Scientist: The target is UPF0235 protein CL471_04805, from an Acidobacteriota bacterium.

Target sequence: MSANDQRPEQIGVVDTPTGAMLSVHAVPRAGRSRVSGVRDGRVLVRLAAAPVDGDANRELIDLLSGILKTPQTRIRLVRGHSSRRKRLLIEGLSAAAVAQRLAGALVDRV

Starting minibinder: SFLRIVLRQLARHLSAAKKRDKYVEIGGRRFRVKKVRKIYRMHKRGQLLTMKEYEFFLDLLDGLDAEEEAREAEQGEEAEQ

Predicted starting complex, target first:
Amino acid sequence: MSANDQRPEQIGVVDTPTGAMLSVHAVPRAGRSRVSGVRDGRVLVRLAAAPVDGDANRELIDLLSGILKTPQTRIRLVRGHSSRRKRLLIEGLSAAAVAQRLAGALVDRV
Amino acid sequence: SFLRIVLRQLARHLSAAKKRDKYVEIGGRRFRVKKVRKIYRMHKRGQLLTMKEYEFFLDLLDGLDAEEEAREAEQGEEAEQ
Repeated sequence: MSANDQRPEQIGVVDTPTGAMLSVHAVPRAGRSRVSGVRDGRVLVRLAAAPVDGDANRELIDLLSGILKTPQTRIRLVRGHSSRRKRLLIEGLSAAAVAQRLAGALVDRV
Repeated sequence: SFLRIVLRQLARHLSAAKKRDKYVEIGGRRFRVKKVRKIYRMHKRGQLLTMKEYEFFLDLLDGLDAEEEAREAEQGEEAEQ
């Protein structure tokens, strides 16, 4: 897979009437939180906190806020509060913009 | 690829439903076949969903997620990196 295969239809992001919905697969007990890839139409995210509690959800929203350059108040977890599979609404950004910013984060990871 | 994967899964469920069925079961949840078919067709045609239609689509995704979670539990797999 080339590094440029991070188009919206390839990384769990779709347009919504008010922004975009992002589908995430959270990997528990990772070291530093980061976006680390795409698996089965979901963005793979490594979180330091276990995905079953509020700390992981806050960590995820904080990470995405930084990557997407979007205030945390515009990022809402709508599914998977206690699950590895999470879905978030990102208000005010298109799926293409979200995908482009996530692709940048994937390129920069170690 | 995400939308393509989802639409393929919805098509499989719709194809398994009999003509007389009013409901299809996805991930232990029941959905009216007419609504699932409508959402499927709208996405296939590139049509914009209203917010209400989008909320129904999220419910469909919840059902598909539950099926995948069930399959993973049966396989005994943990996600590995």

Colleague: All structures and binding effects here are computed predictions, presumably reasonable but not measured.

Scientist: Would Asp65→Ile/Glu78→Gln hurt how this binder sticks to the target?

Colleague: Yes, it's predicted to hurt. Asp65, in the binder's third helix, forms salt bridges with target Arg42 and Arg87 and lies against Arg85, while Glu78, in the tail, has no stable contact. The mutant can't be placed reliably, perhaps because isoleucine offers those arginines no negative charge.

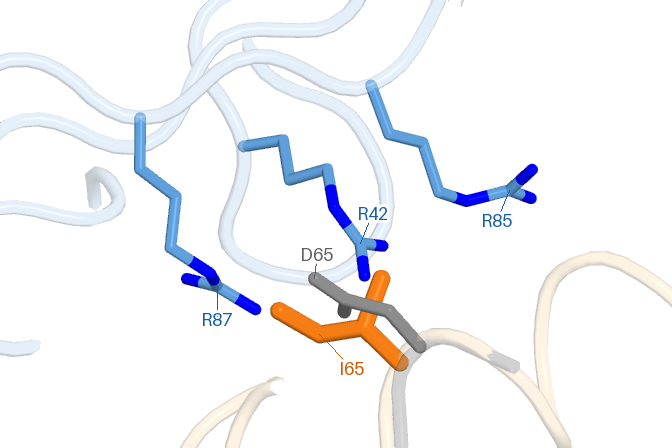
Asp65→Ile overlaid on the parent's pose, with the old side chain gray, the new one orange, and target Arg42, Arg85 and Arg87 blue. Here and below, any dashes link polar atoms that lie close in one sampled model; the text counts only contacts that most of the models share.

Scientist: With Leu49→Met/Glu72→Asp, is binding tightened or loosened?

Colleague: Seemingly neither, so the parent stays. Either residue at loop position 49 only grazes target Pro17. In the third helix, Asp72 keeps glutamate's salt bridge to target Arg85, so a shorter acid appears sufficient. Binder Glu68 also no longer sits near the like-charged target Asp40, without evident benefit.

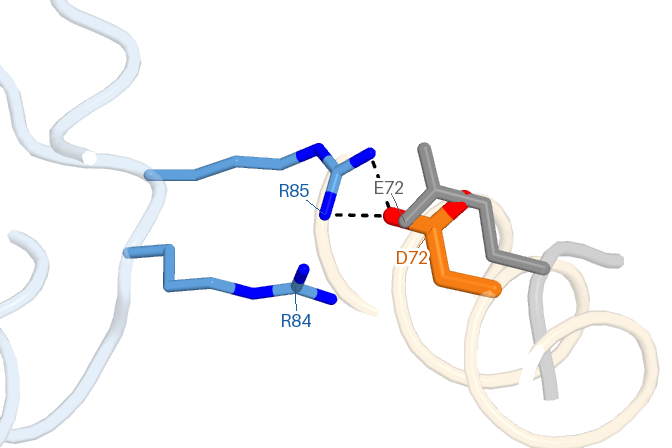
Glu72→Asp with target Arg84 and Arg85.

Scientist: Is binding increased, decreased or unchanged by Glu78→Asp/Glu80→Gln?

Colleague: Essentially unchanged, in the prediction, and neither mutation is kept. Tail position 78 has no lasting contact either way, and position 80 gives up only a faint touch on target Arg39.

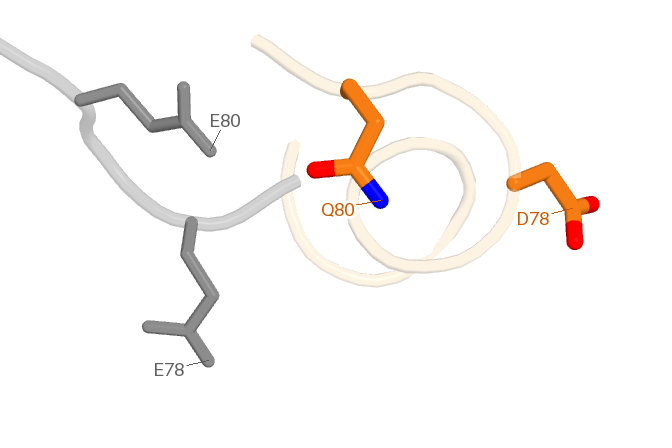
Glu78→Asp/Glu80→Gln, with the parent overlaid on the new pose and no target residue close enough to draw.

Scientist: Would Leu58→Pro/Glu78→Lys weaken binding?

Colleague: Yes, that's the prediction. Leu58 rests on target Met21, Glu78 has no regular partner, and the mutant has no dependable pose. Proline may disrupt the third helix, though lysine could also be unwelcome near so many target arginines.

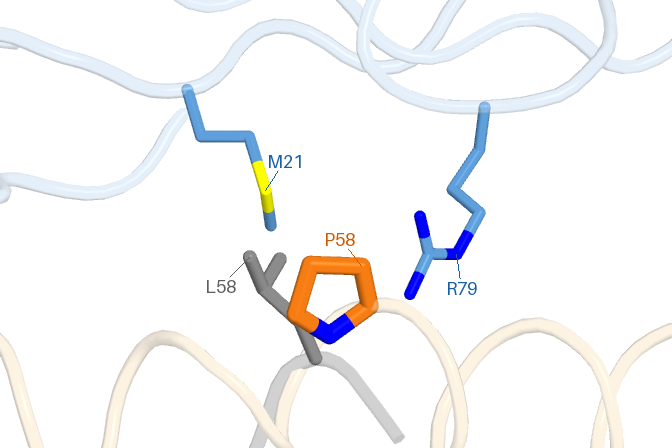
Leu58→Pro with target Met21 and Arg79.

Scientist: Does Glu69→Trp alone tighten or loosen binding?

Colleague: It loosens it, by the look of the prediction. Glu69, in the third helix, lies against target Arg85, and with tryptophan the binder's placement becomes uncertain. A bulky ring probably fits poorly at this polar spot.

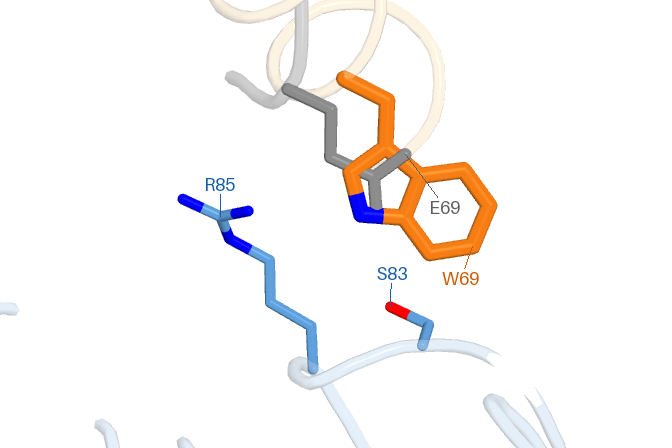
Glu69→Trp with target Ser83 and Arg85.

Scientist: How would you classify the effect of Ser1→Asn/Asp62→Asn?

Colleague: Decreased predicted binding, with no trustworthy pose. The binder's Ser1 only brushes target Gln10, whereas Asp62, in the third helix, forms a salt bridge with target Arg79. Losing that charge is the likelier cause, but the mutations aren't separated.

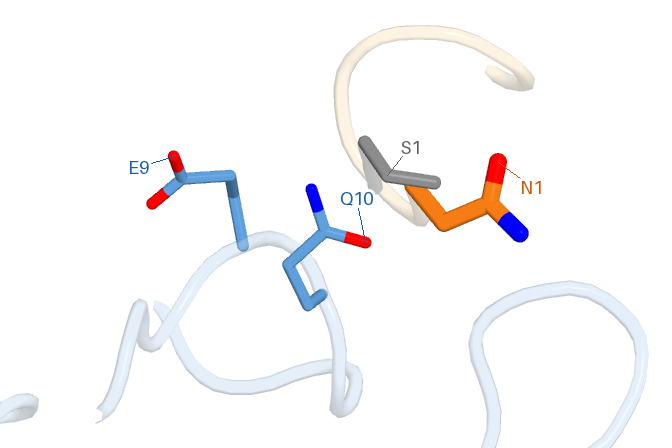
Ser1→Asn with target Glu9 and Gln10.

Scientist: Would Gln75→Thr hurt?

Colleague: No, likely no real effect, so the parent stands. Position 75, late in the third helix, makes no consistent target contact with either side chain.

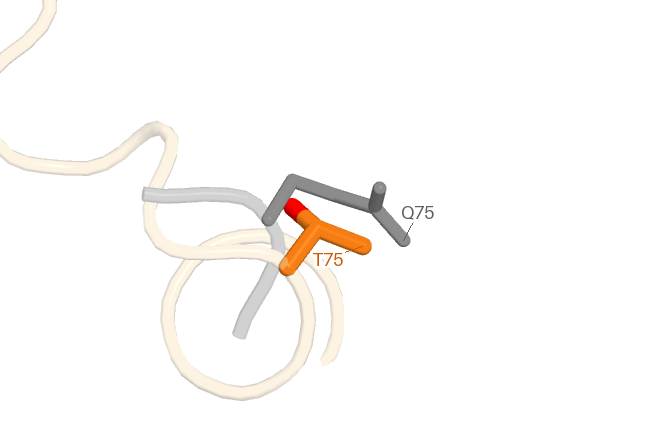
Gln75→Thr, with no target residue near enough to show.

Scientist: With Met42→Lys/Glu68→Asp, is binding tighter or looser?

Colleague: Predicted tighter, and this becomes the parent. Position 42, in the binder's second helix, stays off the interface. Glu68, in the third, bridged target Arg42 and Arg85 but sat near target Asp40, while Asp68 merely grazes Arg85. Less repulsion might help, but salt bridges go too, so the contacts don't clearly explain the gain.

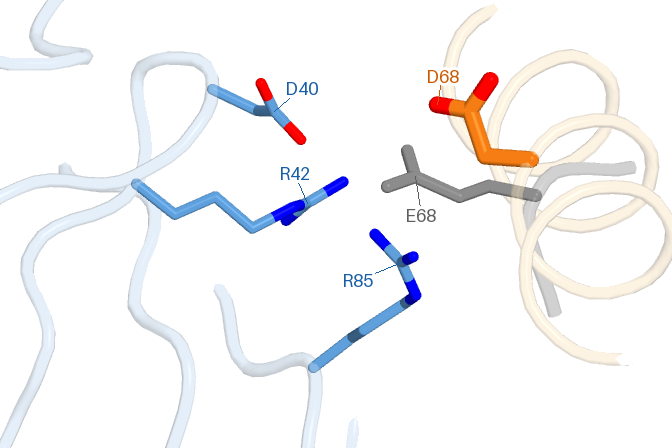
Glu68→Asp with target Asp40, Arg42 and Arg85.

Scientist: Is binding increased, decreased or unchanged by Tyr54→Leu?

Colleague: Greatly increased, as modelled, and it's carried forward. Tyr54, early in the third helix, lay against target Thr16, Pro17 and Met21, whereas leucine meets Thr16 and Leu89. This lone mutation earns the credit, presumably because a smaller aliphatic side chain fits that largely nonpolar patch better.

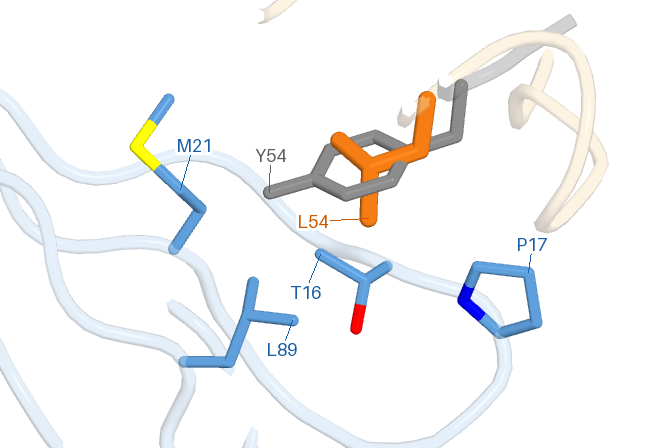
Tyr54→Leu with target Thr16, Pro17, Met21 and Leu89.

Scientist: Would Asp68→Glu/Gln81→Trp hurt binding?

Colleague: No, it should help, actually, and both are kept. Restored Glu68 regains its salt bridge to target Arg85. The binder's last residue, previously without a stable partner, now nestles among target Ala26, Pro28, Pro51, Ala56, Ser82, Ser83, Arg84 and Lys86. Binder Ile5 also reaches target Asp40. The large indole ring plausibly anchors the tail, though its share isn't isolated.

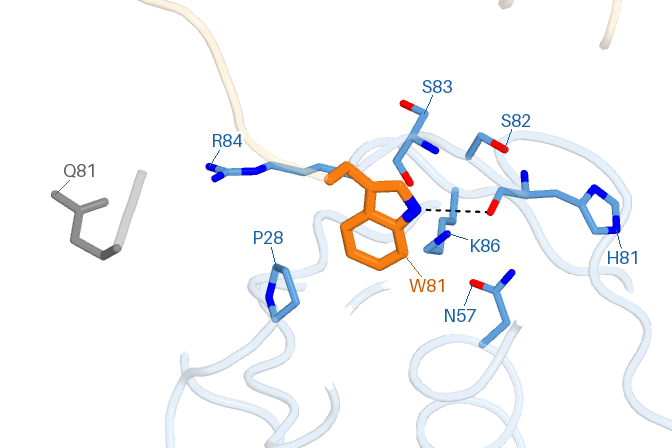
Gln81→Trp, with the parent overlaid on the new pose, and target residues including Pro28, Ser82, Arg84 and Lys86.

Scientist: Does Glu69→Ser/Ala79→Tyr tighten or loosen it?

Colleague: It's expected to tighten it, giving a new parent. Ser69 hydrogen-bonds to target Arg85, which Glu69 held by a salt bridge in the preceding design. In the tail, Tyr79 lies against target Arg84, which alanine hardly reached, and binder Glu80 gains contact with target Pro51. Aromatic rings pair well with arginine, but either mutation could contribute.

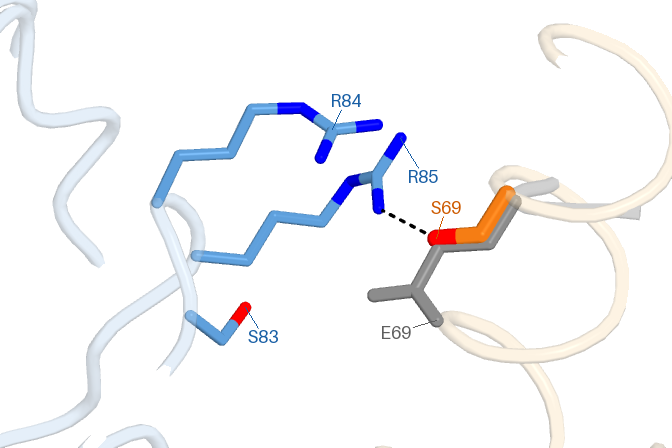
Glu69→Ser with target Ser83, Arg84 and Arg85.

Scientist: How would you classify Leu54→Asn/Glu72→Asn?

Colleague: Sharply decreased predicted binding. Asn54 still touches target Thr16 and adds Pro17, but brings a polar amide to a greasy patch. Asn72 loses glutamate's salt bridges to target Arg84 and Arg85, and binder Glu80 loses its bridge to target Arg29. Both mutations may cost something.

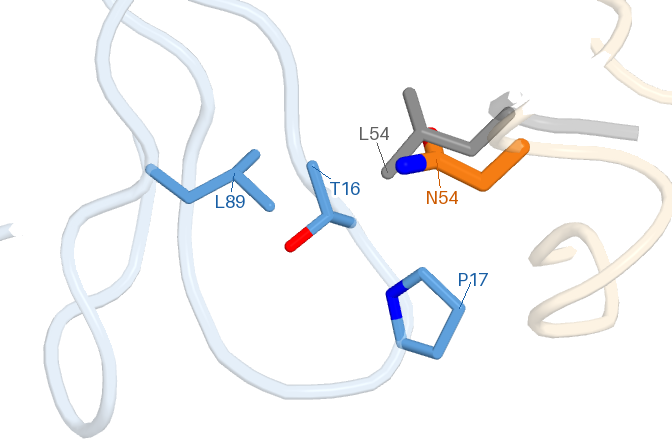
Leu54→Asn with target Thr16, Pro17 and Leu89.

Scientist: Would Phe2→Tyr/Asp65→Tyr hurt?

Colleague: Yes, it's predicted to hurt badly, leaving no reliable pose. Phe2, in the first helix, sits on target Gly12, Val14 and Gly41, where an extra hydroxyl may not fit. Tyrosine at 65 also removes the acid that paired with target Arg42 and Arg87.

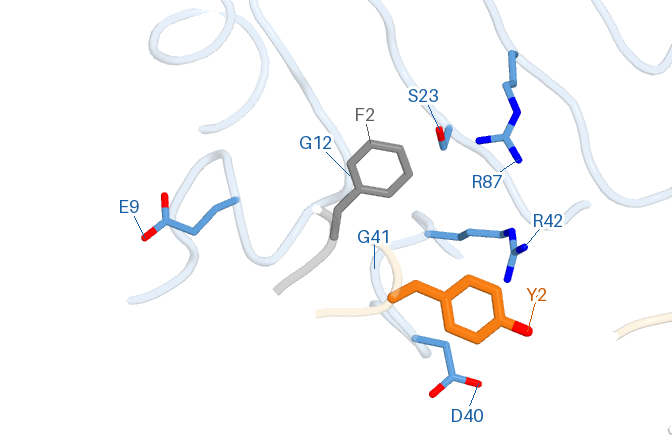
Phe2→Tyr overlaid on the parent's pose, with target residues including Gly12, Gly41 and Arg42.

Scientist: With Asp65→Asn/Glu72→Phe, is binding tightened or loosened?

Colleague: Much loosened, by the look of it, and the modelled placement is uncertain. The parent's two acids bridge target Arg42, Arg87, Arg84 and Arg85. Asparagine keeps aspartate's shape without its charge, and phenylalanine is nonpolar, so lost attraction is a reasonable explanation.

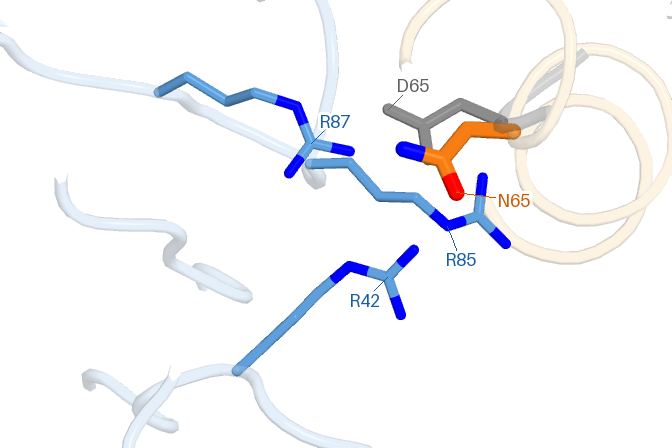
Asp65→Asn overlaid on the parent's pose, with target Arg42, Arg85 and Arg87.

Scientist: Is binding increased, decreased or unchanged by Glu72→Trp/Trp81→His?

Colleague: Strongly decreased, in the prediction. Neither new residue holds a target contact. Gone are Glu72's salt bridges, Trp81's packing and its backbone hydrogen bond to target Arg84, and Glu80's contacts with target Arg29 and Pro51. Histidine may be too small and polar to secure the tail, though the lost acid confounds that.

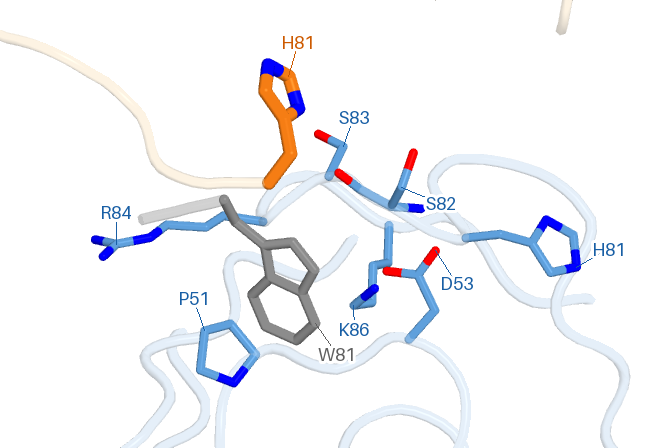
Trp81→His with target residues including Pro51, Ser82, Arg84 and Lys86.

Scientist: Would Leu61→Ile/Glu72→Gln weaken binding?

Colleague: Yes, the predicted loss is large. In the third helix, Ile61 touches target Arg87 as leucine did, but Gln72 only skims target Arg85, with no salt bridges. Binder Phe2, Leu58 and Glu80 also shed contacts. Glutamine is close to glutamate in size, which points to charge, although isoleucine's branching could also disturb the helix.

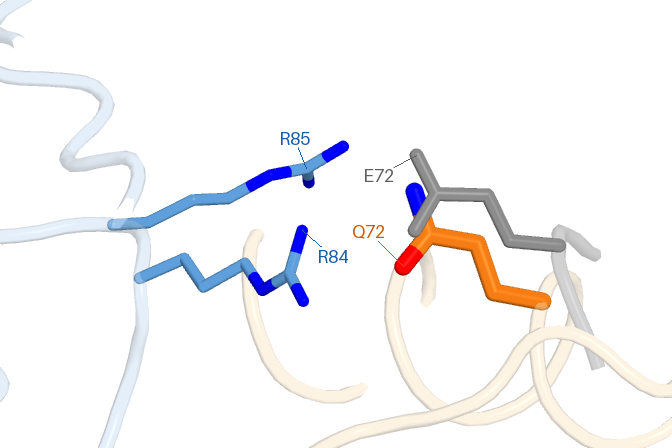
Glu72→Gln with target Arg84 and Arg85.

Scientist: Does Leu61→Phe/Tyr79→Phe tighten or loosen binding?

Colleague: It's predicted to loosen it considerably. Phe61 keeps target Arg87 and adds Met21, while Phe79 rests on target Arg84 as tyrosine did. The contacts don't explain this loss, and extra bulk at 61 or the missing hydroxyl at 79 are only guesses.

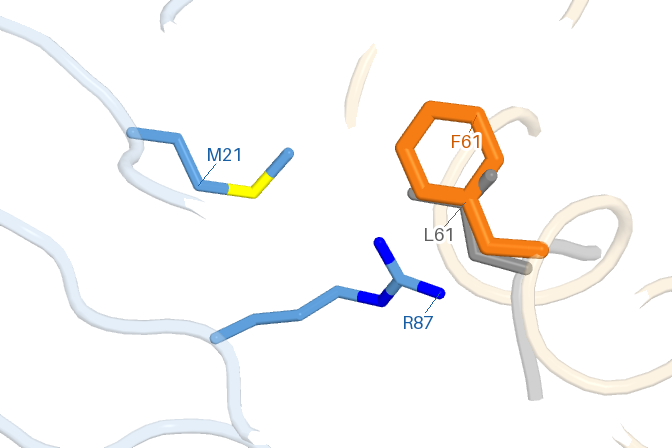
Leu61→Phe with target Met21 and Arg87.

Scientist: How would you classify Leu58→Val/Glu72→Ala?

Colleague: Markedly decreased, as computed. Leu58 spans target Met21, Val78, Arg79 and Arg87, while the shorter valine reaches only Met21 and Arg79. Ala72 loses its target contacts, as does Glu80. Binder Asp62 gains a salt bridge to target Arg87, apparently too little to compensate.

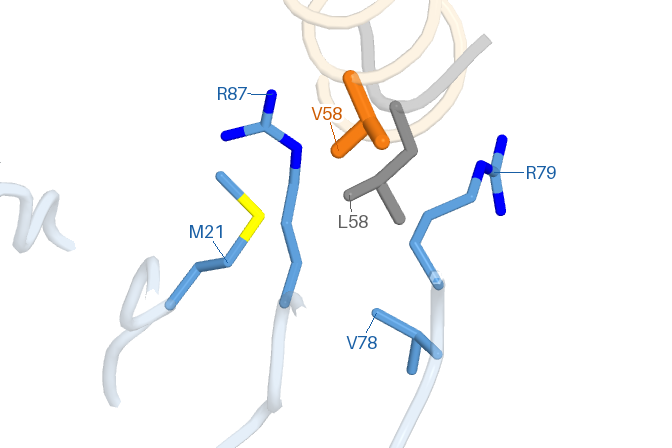
Leu58→Val with target Met21, Val78, Arg79 and Arg87.

Scientist: Which design is best overall?

Colleague: The one carrying Met42→Lys/Tyr54→Leu/Glu69→Ser/Ala79→Tyr/Gln81→Trp, with position 68 back at glutamate. Its interface is confidently modelled, and it's predicted to bind far better than the start.

Final sequence: SFLRIVLRQLARHLSAAKKRDKYVEIGGRRFRVKKVRKIYRKHKRGQLLTMKELEFFLDLLDGLDAEESAREAEQGEEYEW

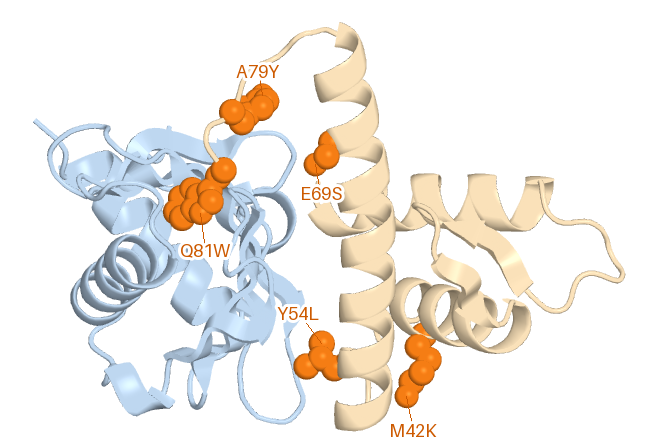
The final complex, with the target pale blue, the binder pale orange, and side chains that differ from the start as orange spheres.

Scientist: So what does this target want from a binder?

Colleague: The predictions favor a helix offering leucines and acids, flanked by aromatic contacts. Leucine at 54, against target Thr16, is the clearest single gain. Leu58 and Leu61 continue that face toward target Met21 and Arg87, and Phe2 covers target Gly12, Val14 and Gly41.

The target's arginines appear to want acids: binder Asp62 for Arg79, Asp65 for Arg42 and Arg87, and Glu72 for Arg84 and Arg85. In the tail, the favored design lays Tyr79 on target Arg84 and tucks Trp81 between target Pro28, Pro51 and the Ser82 to Lys86 stretch.

Avoid tryptophan at 69, where serine or glutamate is accommodated, and proline within the binding helix. Be wary of replacing those leucines, Phe2, Tyr79 or Trp81. Above all, keep the negative charges at 62, 65 and 72: every design that removed one is predicted to bind worse, although each also carried another mutation.